# Designing a nanobody against the toxin RelE

The target is the addiction module toxin RelE from an unclassified Bacteroides.

Target sequence: MIRRIIFHKHHFLEFYQNLDSEVQEKIEYVFYIIRNSEIIPSKFFKSLEGAEGLYEIRIQFSNNIFRIFCFFDEDHIVILLHGLQKKSQKLLKKEIIKAAYLRQEYYREKGIKKS

Starting nanobody, numbered sequentially along its chain: QVQLQESGGGLVQAGGSLTLSCAVSGLTSNNYVIGWFRQAPGKEREFVAAIFLALDATYYTDSVKGRFTISRDNAKNTVFLQMNSLKPEDTAVYYCAAVRHSKTTRPDRLEDYDYWGQGTQVTVSS

In silico complex, binder last:
């Protein structure tokens, strides 16, 4: 294992618990890849344009796309912020803004300011 | 049927390190959350850290972030709490606990946990 995955608050868990078991299993597989692969395939993990330091974990199952926002606290610690199922471009922008706020909350609670 | 047994407690100087173990038996799947809680004298039991076994993903209370690490040994069905940079405020009886992950979205809610160990004492001297 070369990365650790840590939840920030319970937002991801509330999203995760409402998913069909098959989607949950796919998320477990992608998390395994993130923890263990030196290079994460871009189909699972992409930086967010216009949102410095934020990433999305992408899960495709059948015709559904799920996105999980995260960032790195240090090189090997992945902090999970929030998840959602594919939405309109307008709602996606709001969820990216929410992810940025959650990252600021994380650092404030850790005692480190990050803008 | 699920049973938990803590070990590894003891006396340690402030700034020191200690590793607690939770031996877990009776699990029929990876669909469990294993949590560590602690209870200081005169205080209520409080959440420390949790691991979601199916995700191998972790969650920590604010006061231990960066100092404590929860992990598991798949081969031995053991969950560990590595405690670094210990402070006198960390003095407590430490308990491990388990619950099916489908029964909780809040790993820090002790009332959601169905199975508990007996506890192990950790004492941090100044």
């Amino acid at each position: 294992m070369i990365r650790r995955i840590i939840f920030h608050k319970h937002h991801f868990l509330e999203f995760y618990q409402n998913l069909d078991s098959e989607v949950q299993e796919k998320i477990e597989y992608v998390f395994y890849i993130i923890r263990n692969s030196e290079i994460i395939p871009s189909k699972f993990f992409k930086s967010l344009e216009g949102a410095e330091g934020l990433y999305e974990i992408r899960i495709q199952f059948s015709n559904n796309i799920f996105r999980i926002f995260c960032f790195f606290d240090e090189d090997h610690i992945v902090i999970l912020l929030h998840g959602l199922q594919k939405k309109s471009q307008k709602l996606l922008k709001k969820e990216i803004i929410k992810a940025a706020y959650l990252r600021q909350e994380y650092y404030r609670e850790k005692g480190i300011k990050k803008s | 049927q699920v049973q938990l047994q803590e070990s590894g407690g003891g006396l340690v100087q402030a700034g020191g390190s200690l590793t607690l173990s939770c031996a877990v038996s009776g699990l029929t799947s990876n669909n469990y959350v294993i949590g560590w809680f602690r209870q200081a004298p005169g205080k209520e039991r409080e959440f420390v850290a949790a691991i979601f076994l199916a995700l191998d993903a972790t969650y920590y209370t604010d006061s231990v972030k960066g100092r404590f690490t929860i992990s598991r040994d798949n081969a031995k069905n053991t969950v560990f709490l590595q405690m670094n940079s210990l402070k006198p405020e960390d003095t407590a009886v430490y308990y491990c606990a388990a619950v099916r992950h489908s029964k909780t979205t809040r790993p820090d809610r002790l009332e959601d946990y169905d199975y508990w160990g007996q506890g192990t004492q950790v004492t941090v001297s100044s």

All structures and binding outcomes here are computed, and experiments might show something different.

## 1. Tyr59Phe

The binder's Tyr59, in CDR2, rests against the target's Phe7 and Lys9. What happens without its hydroxyl?

Result: The mutant ranks about the same, and the parent sequence stays. Phe59 keeps both contacts and adds the target's His10, so the ring appears sufficient here.

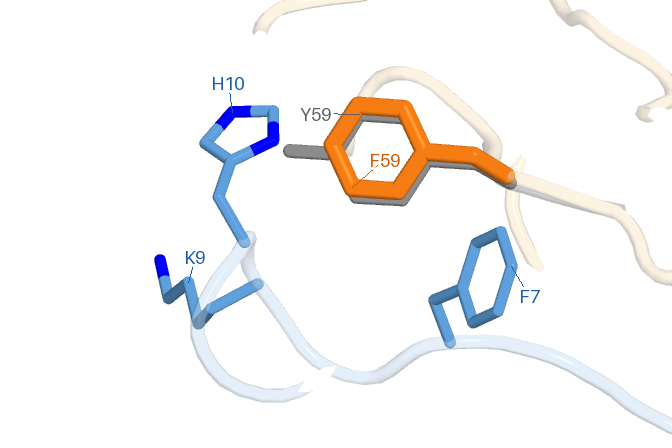
Tyr59Phe beside Phe7, Lys9 and His10, with the old side chain gray, the new one orange and target residues blue. Throughout, dashed lines are the polar contacts of just the one model drawn; the text goes by what most predictions agree on, which may be fewer bonds.

## 2. Asp56Tyr and Pro107Asp

Asp56 in CDR2 forms a salt bridge with the target's Arg35, while Pro107 in CDR3 touches its Leu13. How do these swaps fare?

Result: Predicted binding is worse, so neither is kept. Tyr56 lies against the target's Met1 and Arg35 with no salt bridge. Asp107 leaves Leu13 to hydrogen-bond with His10, and CDR3 loses two hydrogen bonds to the target's Gln17. Either swap could be responsible.

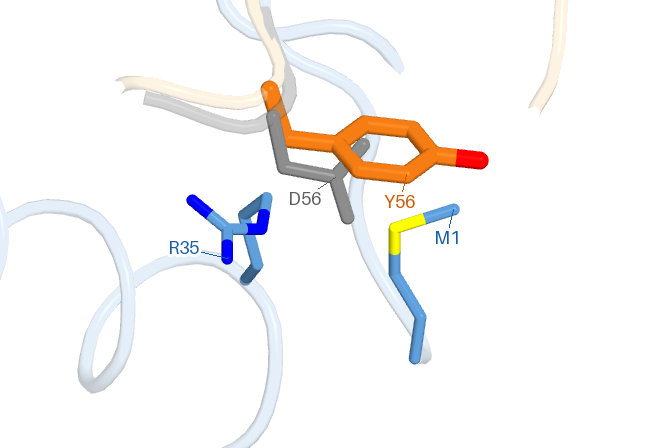
Asp56Tyr with the target's Met1 and Arg35.

## 3. Leu55Val, Ala57Ser and Ser102Gly

In CDR2, Leu55 nestles against the target's Tyr16, Glu28 and Phe31, its backbone bonding to Arg35, and Ala57 meets Ile5 and Phe7. CDR3's Ser102 only grazes the target's Gln17. What do the three swaps do?

Result: This mutant ranks far worse and is dropped. It has no reliably predicted binding position. A shorter residue at 55 and a polar one at 57 may weaken hydrophobic packing, though the effects cannot be separated.

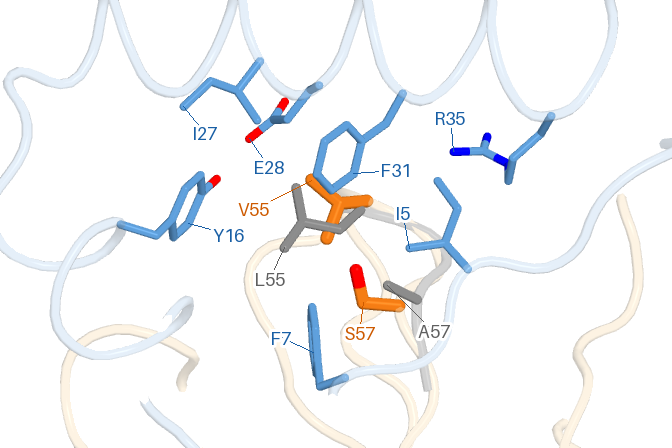
Leu55Val and Ala57Ser, laid onto the parent's pose, near target residues including Phe7, Tyr16 and Phe31.

## 4. Asn31Arg, Ala54Ser and Arg106Tyr

Asn31 in CDR1 has no consistent partner, Ala54 in CDR2 touches the target's Glu28, and Arg106 in CDR3 leans on its His10. How does the mutant compare?

Result: It ranks better and becomes the parent sequence. Arg31 forms a salt bridge with Glu28 and a hydrogen bond with the target's Gln24. Ser54 also hydrogen-bonds to Glu28. Tyr106 keeps His10 while contacting and hydrogen-bonding to the target's Glu14. Supplying partners for two acidic side chains plausibly explains the shared gain.

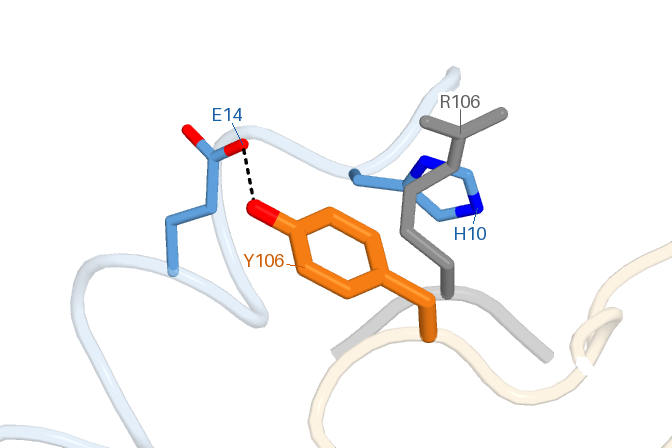
Arg106Tyr with the target's His10 and Glu14.

## 5. Tyr59His and Tyr106Met

Tyr59 now touches the target's Phe7, Lys9 and His10, hydrogen-bonding to the last, while Tyr106 engages His10 and Glu14. What follows from replacing both?

Result: The mutant is predicted to bind far worse and is discarded. His59 loses His10, Met106 loses Glu14, and the binder's Thr105 comes away from the target's Leu13 and Glu14. Together the swaps seem to loosen the hold around His10.

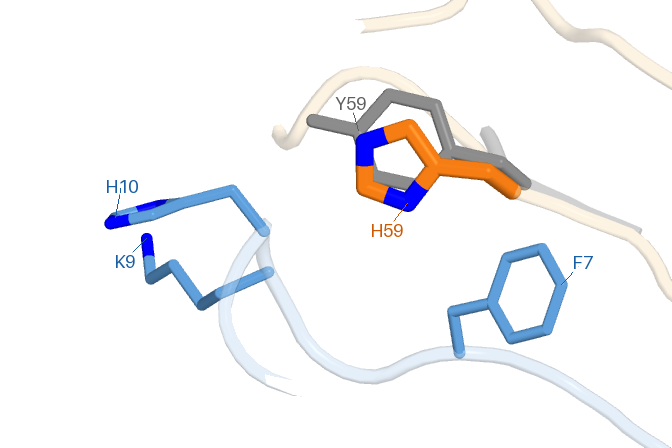
Tyr59His with the target's Phe7, Lys9 and His10.

## 6. His101Ala and Tyr106Arg

CDR3's His101 touches the target's Tyr16 and makes a backbone hydrogen bond with Gln17. Tyr106 spans the target's His10 and Glu14. Where does this pair rank?

Result: It comes out about level, leaving the parent sequence in place. Ala101 gives up Tyr16 but retains the backbone bond. Arg106 hydrogen-bonds to His10 and loses Glu14. Both swaps may be neutral, or their effects may cancel.

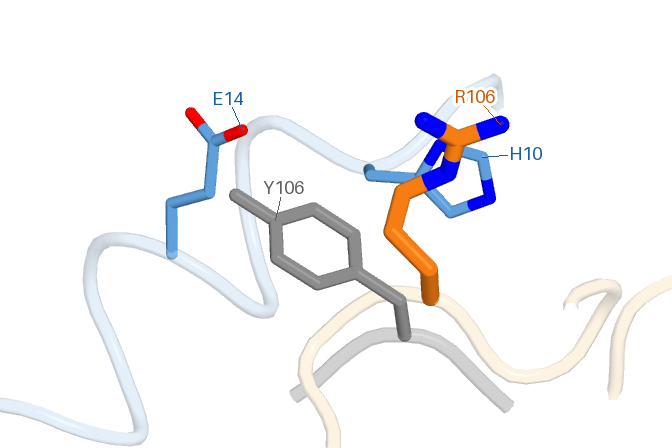
Tyr106Arg with the target's His10 and Glu14.

## 7. Leu55Arg

The binder's Leu55 sits among the target's Tyr16, Glu28 and Phe31. How does arginine fare there?

Result: The ranking is far worse, and leucine stays. No dependable complex is predicted. Although Glu28 offers an opposite charge, a long, charged side chain probably fits poorly beside the aromatic rings and the positive Arg35 of the target.

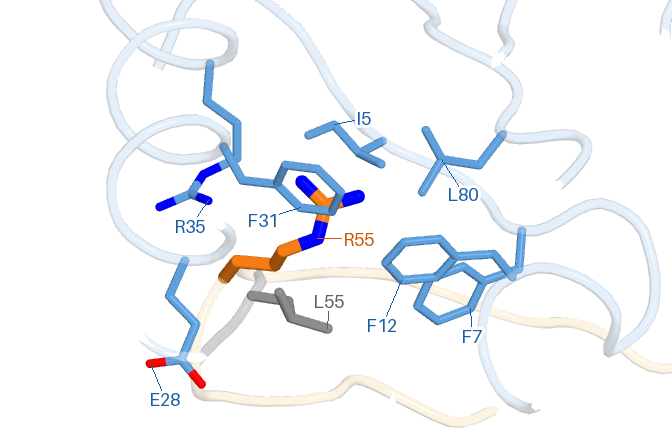
Leu55Arg, laid onto the parent's pose, near target residues including Phe7, Glu28, Phe31 and Arg35.

## 8. Arg31Phe, Asp56Gln and Thr58Ile

Arg31 bonds with the target's Gln24 and Glu28, and Asp56 with its Arg35. CDR2's Thr58 pairs backbone to backbone with the target's strand at Ile5 and Phe7, its hydroxyl also bonding to Ile5's backbone. What is the combined effect?

Result: The mutant ranks worse and is set aside. Phe31 merely brushes Glu28, and Gln56 touches Arg35 without a salt bridge. Ile58 preserves the strand pairing and reaches the target's Arg4, but lacks the hydroxyl. Losing these polar links, along with two CDR3 bonds to Gln17, is the likely cost.

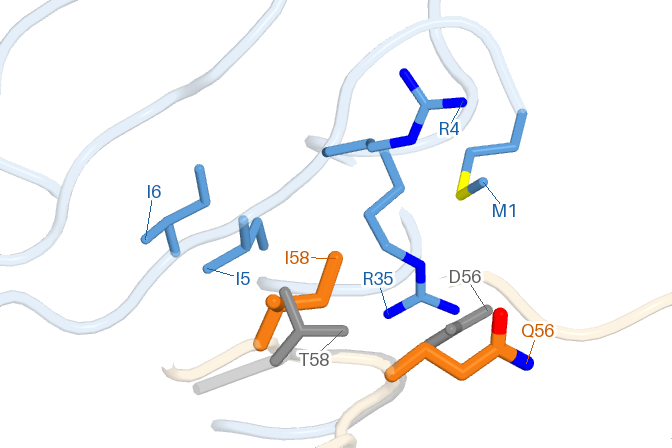
Thr58Ile and Asp56Gln with the target's Met1, Arg4, Ile5, Ile6 and Arg35.

## 9. His101Ser and Ser102Thr

His101 contacts the target's Tyr16 and Gln17, while Ser102 lies at the fringe of Gln17. What do these neighboring swaps bring?

Result: Predicted binding is better, making this the new parent sequence. Ser101 keeps the backbone bond to Gln17 and loses Tyr16, and Thr102 still makes only glancing contact. The contacts do not explain the gain.

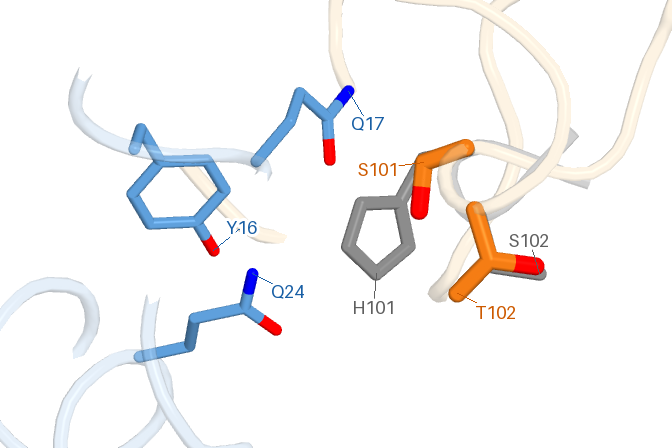
His101Ser and Ser102Thr with the target's Tyr16, Gln17 and Gln24.

## 10. Tyr106Arg

Tyr106 lies against the target's His10 and Glu14, hydrogen-bonding to the latter. What does arginine do as a lone swap?

Result: It ranks worse, so tyrosine remains. Arg106 again engages only His10, suggesting that the Glu14 contact is valuable. In mutant 6, removing His101 may have offset this loss, although the parent sequences differ.

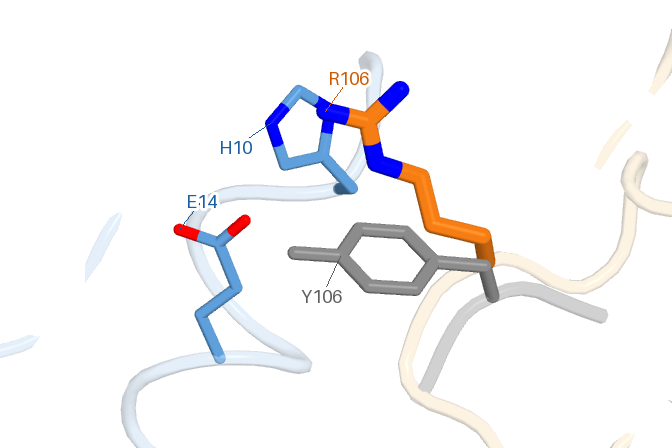
Tyr106Arg with the target's His10 and Glu14.

## 11. Pro107Leu

The binder's Pro107 touches only the target's Leu13. How does leucine compare?

Result: The mutant is predicted to bind better and takes over as the parent sequence. Leu107 contacts the target's Phe7, His10 and Leu13, with a backbone hydrogen bond to His10. The binder's Phe52 also gains contact with Tyr16, and its Leu55 with Phe7. Leucine probably fills the hydrophobic patch more fully, and it has the backbone NH that proline lacks.

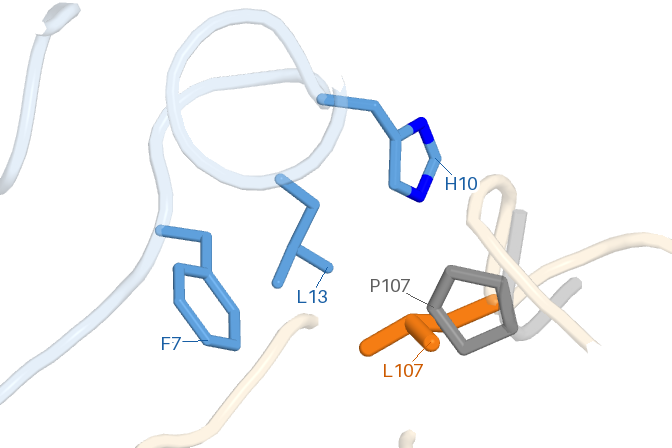
Pro107Leu with the target's Phe7, His10 and Leu13.

## 12. Phe52Ile

Phe52 in CDR2 meets the target's Phe7, Leu13 and Tyr16. What happens with isoleucine?

Result: It ranks worse and is not adopted. Ile52 keeps Phe7 and Leu13 but misses Tyr16, and the binder's Leu55 loses Phe7. The broader ring seems to cover this patch better.

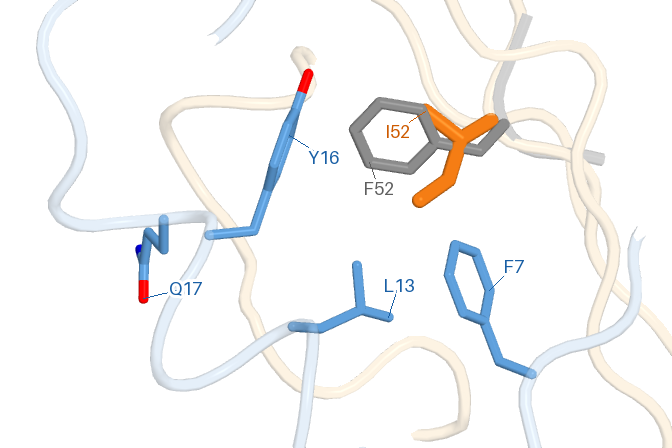
Phe52Ile with the target's Phe7, Leu13, Tyr16 and Gln17.

## 13. Phe52Tyr and Ala57Ile

Phe52 and Ala57 both touch the target's Phe7, with Phe52 also on Leu13 and Tyr16, and Ala57 on Ile5. What comes of enlarging both?

Result: Predicted binding is far worse, and the parent sequence stands. Ile57 gains the target's Phe31, but Tyr52 and the binder's Leu55 lose Phe7. Thr58 loses its hydroxyl bond to Ile5, and framework Tyr60 leaves the target's Ile6. Extra bulk from either swap may push CDR2 out of place.

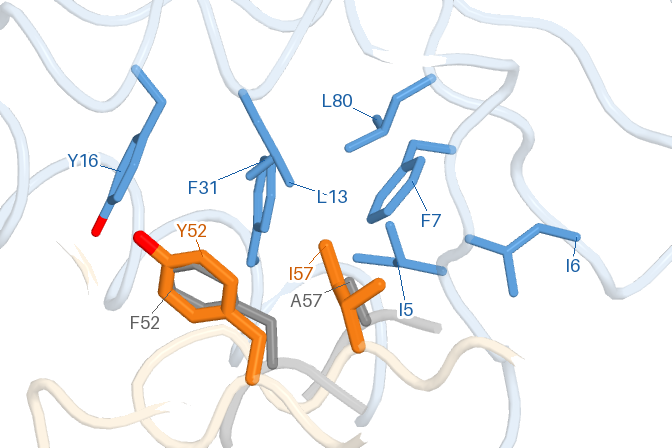
Phe52Tyr and Ala57Ile among target residues including Ile5, Phe7, Leu13, Tyr16 and Phe31.

## 14. Asp56Gln, Thr58Arg and Tyr106Phe

Asp56 pairs with the target's Arg35, Thr58 with its strand at Ile5 and Phe7, and Tyr106 with its His10 and Glu14. How does this trio rank?

Result: Worse, so none is carried forward. Gln56 and Phe106 stay in contact, and Arg58 keeps the backbone pairing while touching the target's Arg4. However, the salt bridge and both hydroxyl hydrogen bonds disappear, and any of these losses could matter.

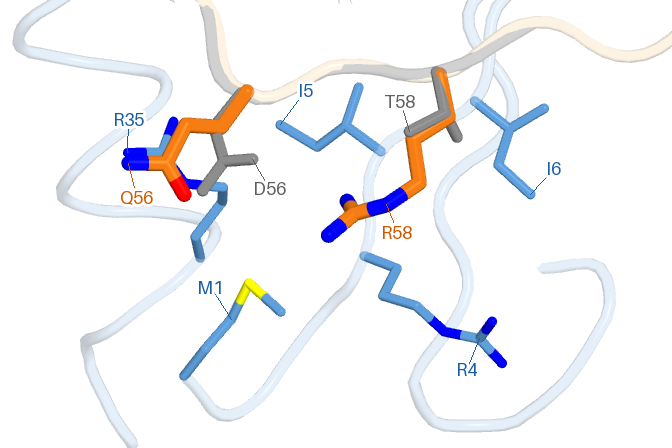
Thr58Arg and Asp56Gln with the target's Met1, Arg4, Ile5, Ile6 and Arg35.

## 15. Asp56Glu

Asp56 makes a salt bridge with the target's Arg35. What does one more methylene do?

Result: Predicted binding is essentially unchanged, and aspartate stays. Glu56 forms the same salt bridge, so charge seems to matter more than length.

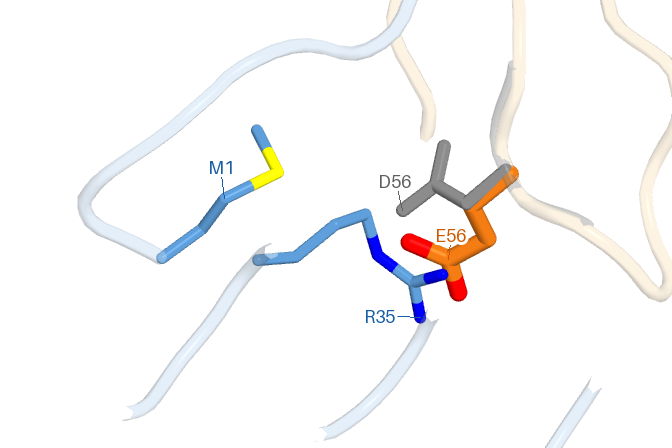
Asp56Glu with the target's Met1 and Arg35.

## 16. Ser54Thr and Leu107Val

Ser54 hydrogen-bonds to the target's Glu28, and Leu107 covers its Phe7, His10 and Leu13. How do two beta-branched replacements fare?

Result: The mutant ranks worse and is passed over. Thr54 touches Glu28 without the hydrogen bond, and Val107 retains only the backbone bond to His10. Valine is probably too short for the patch, though either swap may contribute.

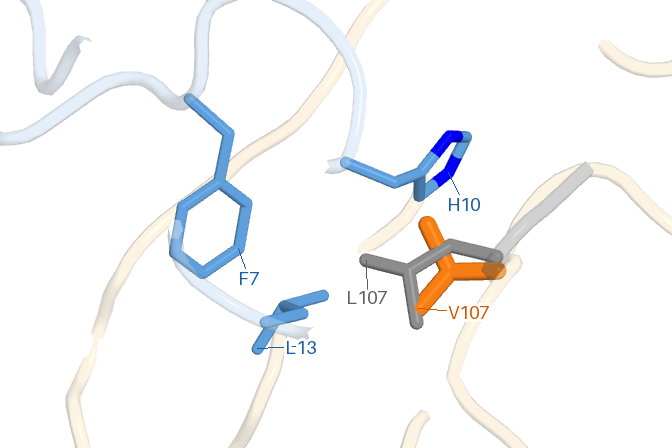
Leu107Val with the target's Phe7, His10 and Leu13.

## The final design and what RelE favors

The best design is mutant 11, carrying Asn31Arg, Ala54Ser, His101Ser, Ser102Thr, Arg106Tyr and Pro107Leu. It ranks far better than the start, with a confidently predicted interface.

Final sequence: QVQLQESGGGLVQAGGSLTLSCAVSGLTSNRYVIGWFRQAPGKEREFVAAIFLSLDATYYTDSVKGRFTISRDNAKNTVFLQMNSLKPEDTAVYYCAAVRSTKTTYLDRLEDYDYWGQGTQVTVSS

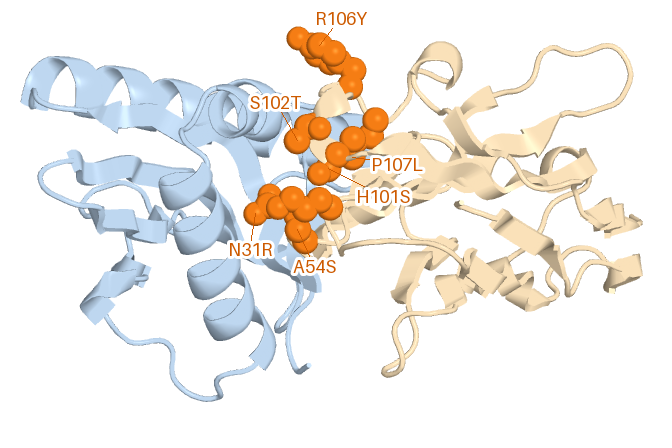
The final complex, with the target pale blue, the binder pale orange and side chains that differ from the start as orange spheres.

The predictions favor a snug hydrophobic center. The binder's Phe52, Leu55, Ala57 and Leu107 gather around the target's Phe7 and together cover Ile5, Leu13, Tyr16 and Phe31. Single swaps support an aromatic ring at 52 and leucine at 55 and 107. The case for a small residue at 57 rests on combined swaps.

Around this center, Thr58 pairs with the target's strand, Tyr59 lies against it, and Tyr106 reaches His10 and Glu14. Combined swaps also point to an acid at 56 for the target's Arg35, Arg31 and Ser54 for its Glu28, and Ser101 with Thr102 beside its Gln17.

The predictions argue against a positive charge at 55, shorter side chains in the hydrophobic center, enlarging 52 and 57 together, and giving up the salt bridges and hydroxyl bonds around the rim.